# Fitting an antibody to a Drancourtella carrier domain

A phenylalanine stands out from a helix of the target, flanked by methionines, with a proline and several charged residues nearby. This site belongs to a carrier domain-containing protein from Drancourtella sp. An12, and the binder is an antibody Fv.

Target sequence: MVFMTVQEAKEDIIQSIIKITETEAEVTENTEVVHGLGLASMEVFMLLGELEDIYGIDLSPKMVEHVKTVGELCNIIIDRLRG

Starting antibody: VH: QVQLQESGPGLVAPSQSLSITCTVSGFSLTNYIVNWVRQPPGKGLEWLGMIITEEETRYNSALKSRLSISKDNSKSQVFLKMNSLHTDDTARYYCARQDTYIMDYWGQGTTVTVSS VL: DIVLTQSPASLSASVGETVTITCRASGNLEENLAWYQQKQGKSPQLLVYYADKLADGVPSRFSGSGSGTQYSLKINSLQPDDFGSYYCQHHSGWSTFGGGTKLEIK

Co-folded model of the target and the binder:
Amino acid sequence: MVFMTVQEAKEDIIQSIIKITETEAEVTENTEVVHGLGLASMEVFMLLGELEDIYGIDLSPKMVEHVKTVGELCNIIIDRLRG
Amino acid sequence: QVQLQESGPGLVAPSQSLSITCTVSGFSLTNYIVNWVRQPPGKGLEWLGMIITEEETRYNSALKSRLSISKDNSKSQVFLKMNSLHTDDTARYYCARQDTYIMDYWGQGTTVTVSS
Amino acid sequence: DIVLTQSPASLSASVGETVTITCRASGNLEENLAWYQQKQGKSPQLLVYYADKLADGVPSRFSGSGSGTQYSLKINSLQPDDFGSYYCQHHSGWSTFGGGTKLEIK
């Protein structure tokens, strides 16, 4: 998967999160991943796994402890796409 | 209060199948992953597998051909089945709730002895 | 498959001592490492997750550390209630346990 800009990548990841979680909430970079999306523990596990599959990357489980917002999650995914 | 309780057969003959039920309370199986772990007498913990959804499971690769994990969300029950038992399968079998990636609550375990 | 090797397999210590238990991995865990305590005849209980985070209710005399393939659990000022077995666990969508360390009173 190839993106021309960071902003294009963030928009794609946000749409993927909306599709995976089926959330009715507005999702922006400032949305909190757990509380803002209303995710139970199993749903967090599944979200991270599906993002790995979509983007062909490995995400560290410990990332949940350091990532609070959708924007921070996007940045980690984008960084791994470049690596 | 979060609780998990294992119920199994106690004694099983070699070559037969093992079935254990984990009954949970204080949380929903639609919100949490459940793991199975065993511990042979005097030995360490061995992860057997997990059930994520009613359709999605993961298994210890060394045991995968003999294991089946299922659940019934509406009954708050998780099931472990192991085929082709040998005496080395004698152990205490635990179920444990997973919070994201860690096992935060464990059942008391049930002992299964495989012996003729 | 990741293999976890704990050392020592057993140790004896006195109340008030500080002990350190190690967990060595065959590959990089990226700090996806938990520690569990199992007292004699009881179920395991979570102590530490993500290598260095204490679980709720765990005394601050317990601490975890490490990165990559090398991890440690340290128990300061050992108490009588700390005797039992300790297990490290790796998880990243899959799980495996170390062989355990038995901590006995001297």

All structures and changes in binding here come from computation, not experiment. Residues are numbered sequentially along each chain, without an antibody numbering scheme. Each mutant is made from and compared with the parent sequence, the best design so far, which changes only where stated.

## Mutant 1

Light-chain Glu31 rests against target Lys62. What does Glu31Gly do?

Prediction: Binding is expected to be essentially unchanged. Glycine only grazes Lys62, while light-chain Lys53 gains a salt bridge to target Glu65. The glutamate seems dispensable, or the new bridge compensates.

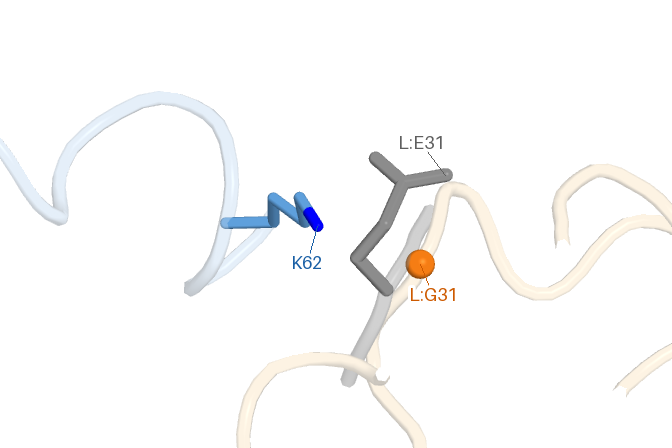
Light-chain Glu31Gly beside target Lys62, with the old side chain gray, the new one orange and target residues blue. These views use one predicted model apiece and draw its polar contacts as dashes; some don't hold up in repeat predictions, and the text doesn't count them.

## Mutant 2

Heavy-chain Asp99 hydrogen-bonds to target Ser41, and light-chain Ser92 brushes target Pro61. How does heavy-chain Asp99Pro + light-chain Ser92Ala fare?

Prediction: The modelled interaction gets much weaker, and no reliable complex emerges. Proline cannot supply aspartate's side-chain hydrogen bond and may distort CDR-H3, though either edit could be responsible.

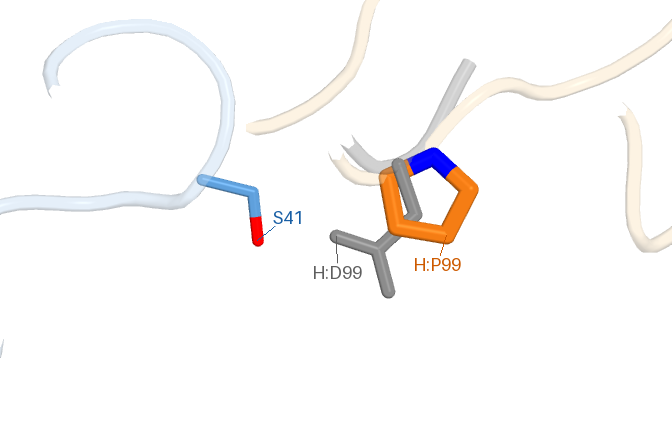
Heavy-chain Asp99Pro with target Ser41.

## Mutant 3

Light-chain Asn32 touches target Pro61 and hydrogen-bonds to the backbone of target Lys62. What follows from Asn32Gln?

Prediction: This mutant is expected to be a weaker binder. Its placement is uncertain, but since the amide is retained, the added length may be the problem.

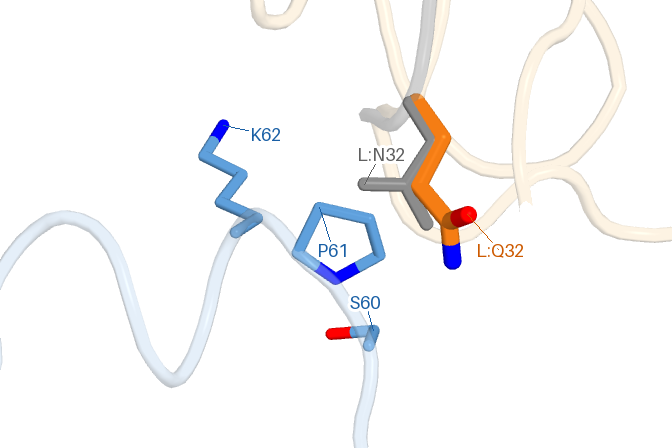
Light-chain Asn32Gln with target Ser60, Pro61 and Lys62.

## Mutant 4

Light-chain Asp52 only just reaches target Lys62. Does Asp52Glu matter?

Prediction: Computed binding is about the same. Glutamate forms a salt bridge with Lys62, and light-chain Lys53 forms one with target Glu65. However, the new carboxylate also approaches the like-charged Glu65, and light-chain Tyr50 loses its backbone hydrogen bond to Lys62. These effects plausibly cancel.

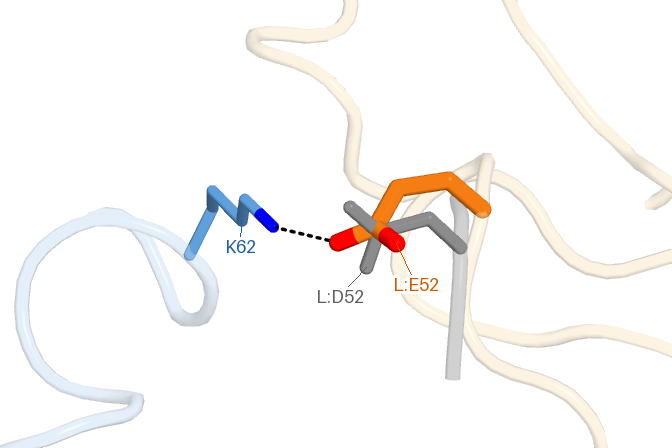
Light-chain Asp52Glu with target Lys62.

## Mutant 5

Light-chain Glu30 makes glancing contact with target Ser60, Lys62 and Arg80. What happens with Glu30Thr?

Prediction: Modelled binding is improved, and this becomes the parent sequence. Threonine settles against target Asp58 and Ser60, perhaps because a short, neutral side chain avoids repelling the aspartate.

Elsewhere, heavy-chain Met50 meets target Phe45 and light-chain Lys53 pairs with target Glu65. Heavy-chain Ile52 leaves target Met42 and Phe45, and heavy-chain Thr53 leaves target Met46, so a wider shift may contribute.

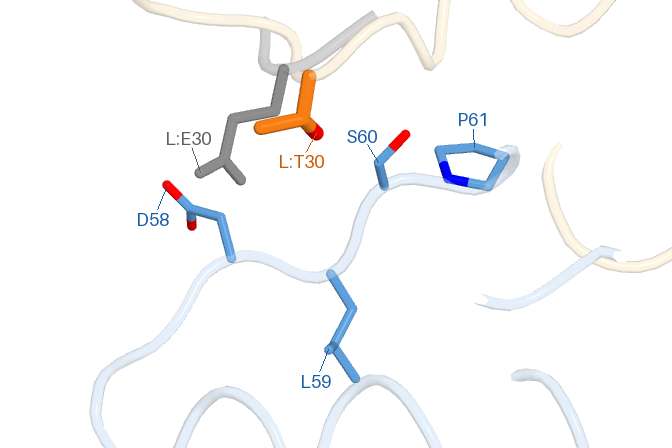
Light-chain Glu30Thr with target Asp58 through Pro61, the old binder overlaid on the new pose.

## Mutant 6

Heavy-chain Tyr32 lies against target Ser41, and light-chain Thr30 against target Asp58 and Ser60. What about heavy-chain Tyr32His + light-chain Thr30Asn?

Prediction: The mutant is expected to bind far more weakly. Histidine merely skims target Ser41 and Met42, and asparagine skims Ser60. The heavy-chain contacts lost in mutant 5 return, while the salt bridge to target Glu65 disappears. Looser packing at either edited position could explain the decline.

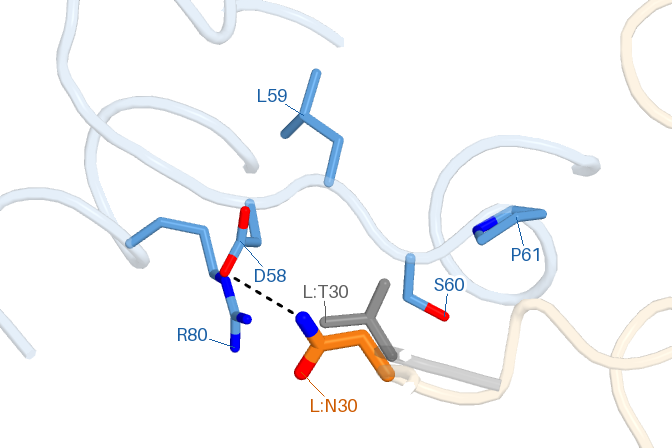
Light-chain Thr30Asn with target Asp58 through Pro61 and Arg80.

## Mutant 7

Light-chain Tyr50 contacts target Pro61. What is the effect of Tyr50Phe, which removes its hydroxyl?

Prediction: Computed binding is reduced. Yet the ring touches both Pro61 and target Lys62, and heavy-chain Ile52 regains target Met42. The hydroxyl seems useful, although these contacts do not explain why.

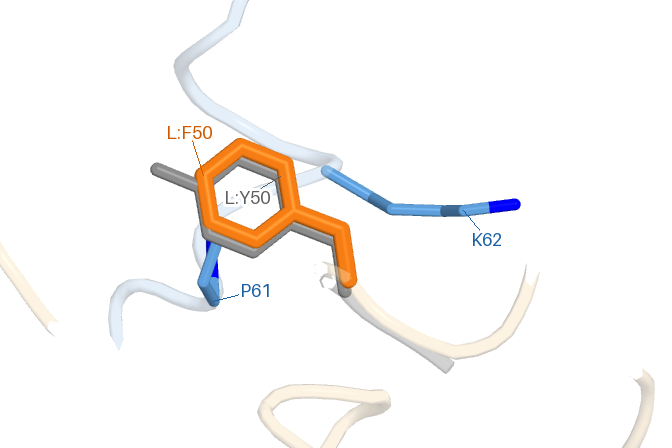
Light-chain Tyr50Phe with target Pro61 and Lys62.

## Mutant 8

In the current parent sequence, light-chain Asp52 forms a salt bridge with target Lys62. How does Asp52Phe compare?

Prediction: Modelled binding is much weaker, with no dependable structure. Glutamate is tolerated here in mutant 4, which suggests that negative charge matters, although the ring's bulk may also interfere.

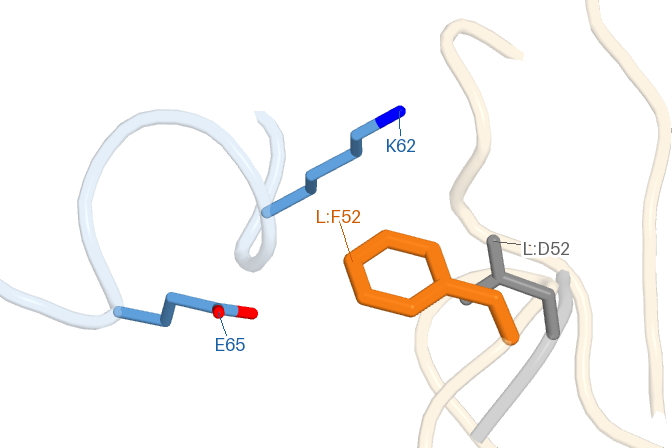
Light-chain Asp52Phe with target Lys62 and Glu65.

## Mutant 9

Heavy-chain Ile33 touches target Met42 and Phe45, while heavy-chain Tyr101 spans target Phe45 and Pro61. What comes of Ile33Arg + Tyr101Leu?

Prediction: The modelled interaction weakens sharply, and the antibody cannot be placed reliably. A charge beside the hydrophobic patch and the loss of an aromatic ring are both plausible causes.

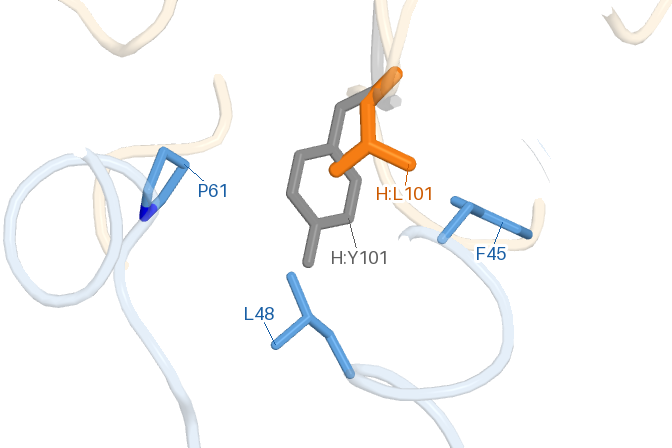
Heavy-chain Tyr101Leu with target Phe45, Leu48 and Pro61, the mutant overlaid on the parent's pose.

## Mutant 10

Light-chain Lys53 lies against target Glu65 in a salt bridge, while light-chain Ser92 has no lasting target contact. What does Lys53Ser + Ser92Asp do?

Prediction: The mutant is expected to bind more tightly, and both edits enter the parent sequence. The new serine hydrogen-bonds to target Lys62, and light-chain Tyr50 adds contacts with Lys62 and Glu65. Removing a positive charge near Lys62 may help. The new aspartate finds no consistent partner, but an indirect contribution remains possible.

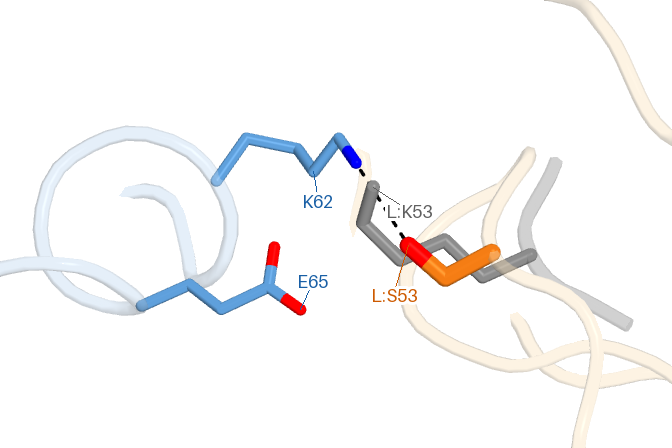
Light-chain Lys53Ser with target Lys62 and Glu65.

## Mutant 11

Heavy-chain Tyr32 meets target Ser41, and light-chain Tyr50 now covers target Pro61, Lys62 and Glu65. How does heavy-chain Tyr32Leu + light-chain Tyr50Asp fare?

Prediction: Computed binding is greatly reduced, and the arrangement is uncertain. Both rings are gone and aspartate may repel Glu65, but the edits' effects cannot be separated.

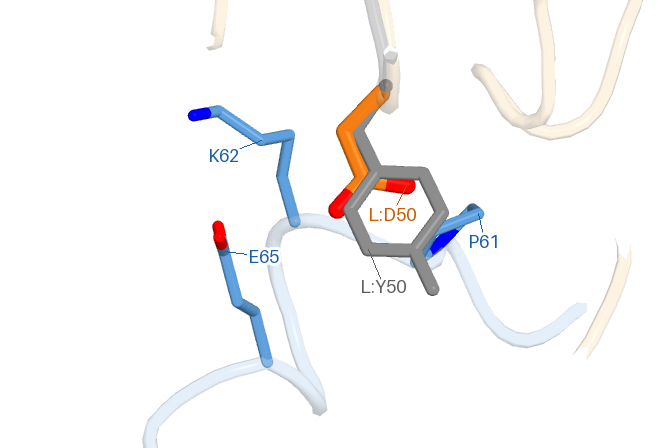
Light-chain Tyr50Asp with target Pro61, Lys62 and Glu65, the mutant overlaid on the parent's pose.

## Mutant 12

Heavy-chain Ile33 contacts target Met42 and Phe45, and light-chain His91 also meets Phe45. What follows from heavy-chain Ile33Val + light-chain His91Tyr?

Prediction: A far weaker binder is expected. Valine keeps both partners, while tyrosine contacts target Pro61 instead of Phe45. Light-chain Thr30 loses target Asp58, and light-chain Ser53 loses its hydrogen bond to target Lys62. The larger ring may displace the light chain, or valine may fill its space less well.

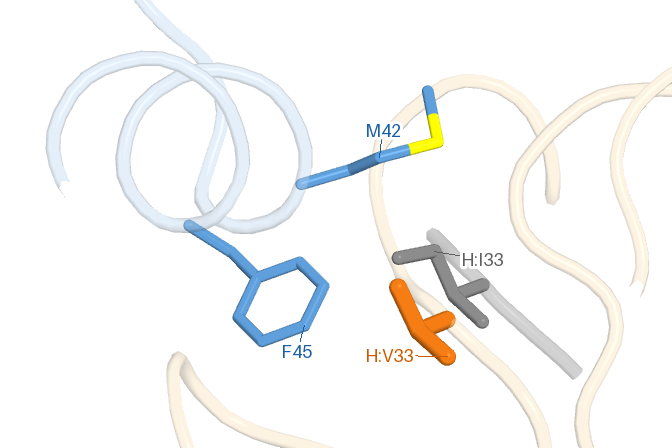
Heavy-chain Ile33Val with target Met42 and Phe45.

## Mutant 13

Light-chain Asn32 sits against target Pro61. What happens with Asn32Leu, similar in size but nonpolar?

Prediction: Modelled binding is much weaker, leaving no trustworthy contacts to inspect. Together with the glutamine result, this suggests that the position needs both compactness and polarity.

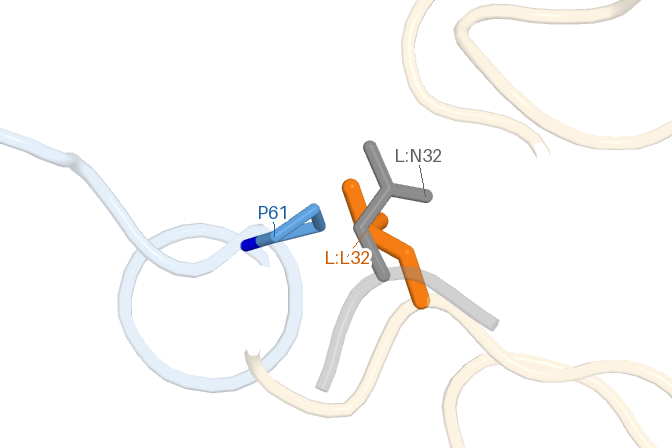
Light-chain Asn32Leu with target Pro61.

## Mutant 14

Heavy-chain Thr100 hydrogen-bonds through its backbone to target Ser41. How does Thr100Ile compare?

Prediction: The modelled interaction gets stronger, and the edit joins the parent sequence. Isoleucine keeps the hydrogen bond and adds contact with target Val44. Being beta-branched like threonine, it probably preserves the loop's shape while offering more hydrophobic surface.

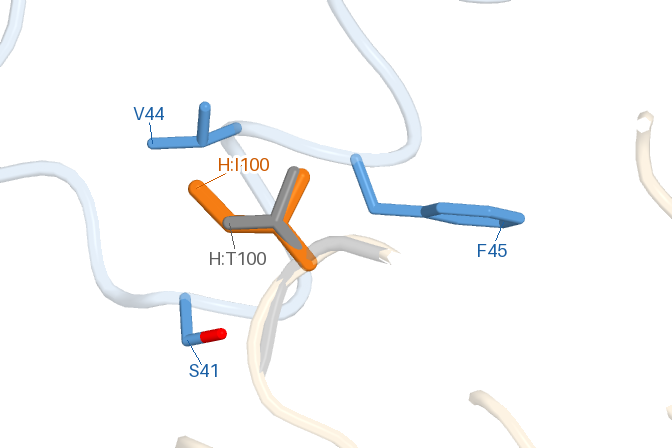
Heavy-chain Thr100Ile with target Ser41, Val44 and Phe45.

## Mutant 15

Light-chain Tyr50 covers target Pro61, Lys62 and Glu65, and light-chain Asp52 pairs with Lys62. What about Tyr50Trp + Asp52Arg?

Prediction: Binding is expected to be far weaker, and the complex is poorly defined. Arginine may repel Lys62, tryptophan may crowd the site, or both.

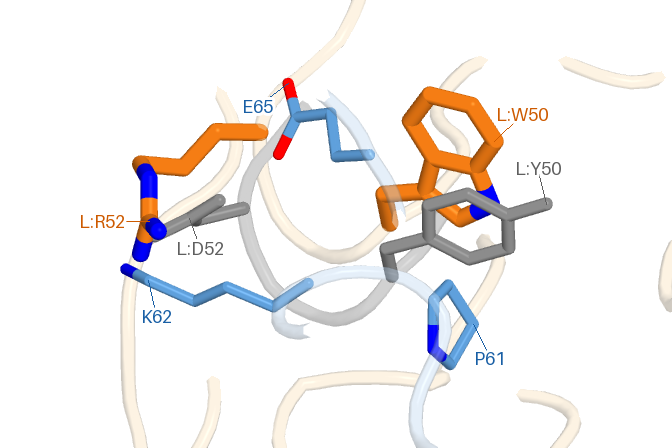
Light-chain Tyr50Trp + Asp52Arg with target Pro61, Lys62 and Glu65.

## Mutant 16

With heavy-chain Tyr32 against target Ser41 and light-chain Tyr50 across target Pro61, Lys62 and Glu65, what does heavy-chain Tyr32Ile + light-chain Tyr50Arg do?

Prediction: Computed binding falls steeply, and no convincing arrangement appears. Losing either ring could cost packing, and arginine would bring positive charge near Lys62.

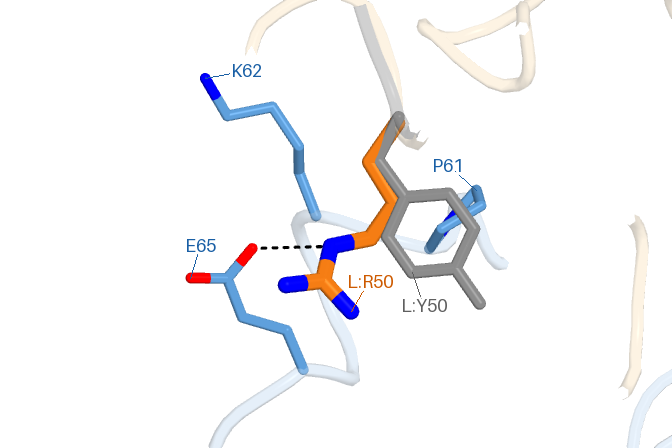
Light-chain Tyr50Arg with target Pro61, Lys62 and Glu65.

## Mutant 17

Heavy-chain Tyr32 touches target Ser41, and light-chain Asn32 touches target Pro61. What comes of heavy-chain Tyr32Ala + light-chain Asn32Ile?

Prediction: The mutant is expected to bind much more weakly, and its position is unresolved. Isoleucine may share leucine's drawback in mutant 13, while alanine could leave a gap beside Ser41.

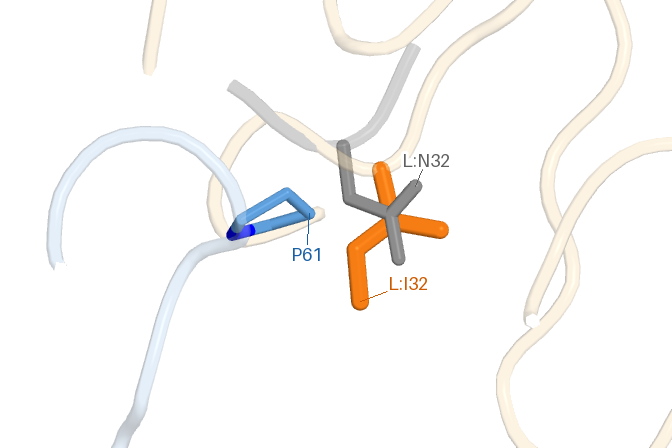
Light-chain Asn32Ile with target Pro61.

## Mutant 18

Heavy-chain Asp99 and the backbone of heavy-chain Ile100 hydrogen-bond to target Ser41, and Ile100 touches target Val44. How does Asp99Asn + Ile100Met fare?

Prediction: The modelled interaction gets far weaker. Asparagine still bonds to Ser41, whereas methionine touches Val44 and target Phe45 but loses the backbone bond. Heavy-chain Met50 and light-chain His91 leave Phe45, and light-chain Ser53 no longer bonds to target Lys62. The flexible methionine may disturb its neighbors, though the lost charge could also matter.

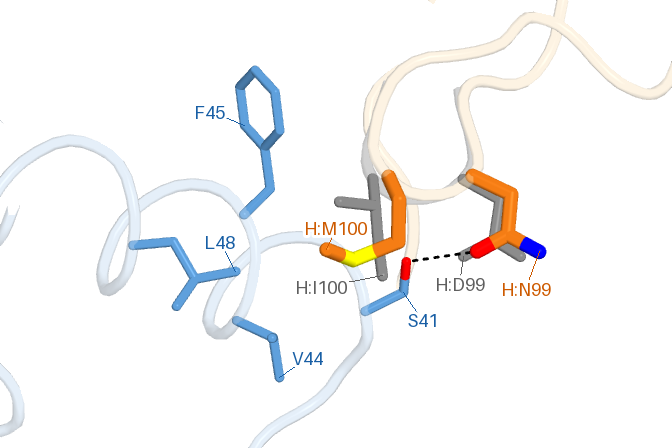
Heavy-chain Asp99Asn + Ile100Met with target Ser41, Val44, Phe45 and Leu48.

## What the target asks of a binder

The best design is mutant 14, carrying heavy-chain Thr100Ile and light-chain Glu30Thr + Lys53Ser + Ser92Asp. It is predicted to bind far more tightly than the starting antibody, with a confidently modelled interface.

Final antibody: VH: QVQLQESGPGLVAPSQSLSITCTVSGFSLTNYIVNWVRQPPGKGLEWLGMIITEEETRYNSALKSRLSISKDNSKSQVFLKMNSLHTDDTARYYCARQDIYIMDYWGQGTTVTVSS VL: DIVLTQSPASLSASVGETVTITCRASGNLTENLAWYQQKQGKSPQLLVYYADSLADGVPSRFSGSGSGTQYSLKINSLQPDDFGSYYCQHHDGWSTFGGGTKLEIK

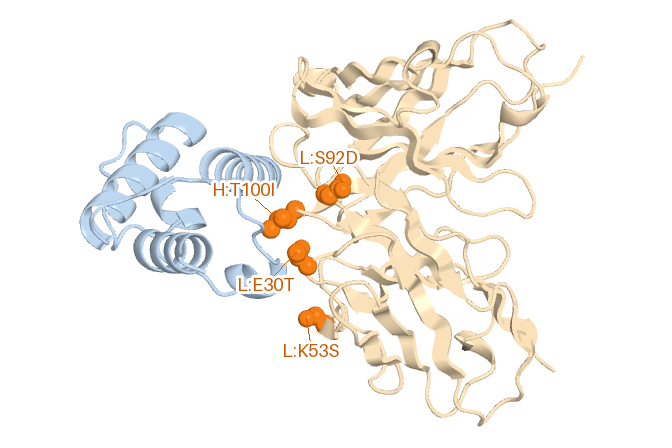
The final complex, with the target pale blue, the binder pale orange and side chains that differ from the start as orange spheres.

The predictions favor hydrophobic and aromatic side chains around target Phe45, supplied by heavy-chain Ile33, Met50 and Tyr101 and light-chain His91. Heavy-chain Ile100 extends this patch to target Val44. Target Ser41 is held by hydrogen bonds with heavy-chain Asp99 and the backbones of heavy-chain Asn31 and Ile100, with heavy-chain Tyr32 alongside.

On the light chain, they favor a small, neutral Thr30 beside target Ser60, a compact, polar Asn32 and a tyrosine at position 50 against target Pro61, and an acid at position 52 with Ser53 facing target Lys62.

They argue against lengthening light-chain Asn32 or making it hydrophobic, replacing light-chain Tyr50, and removing the acid at light-chain position 52. Positive charge near target Lys62 and substitutions at heavy-chain Tyr32, Ile33, Asp99 or Tyr101 also look unfavorable, though that evidence comes only from paired edits.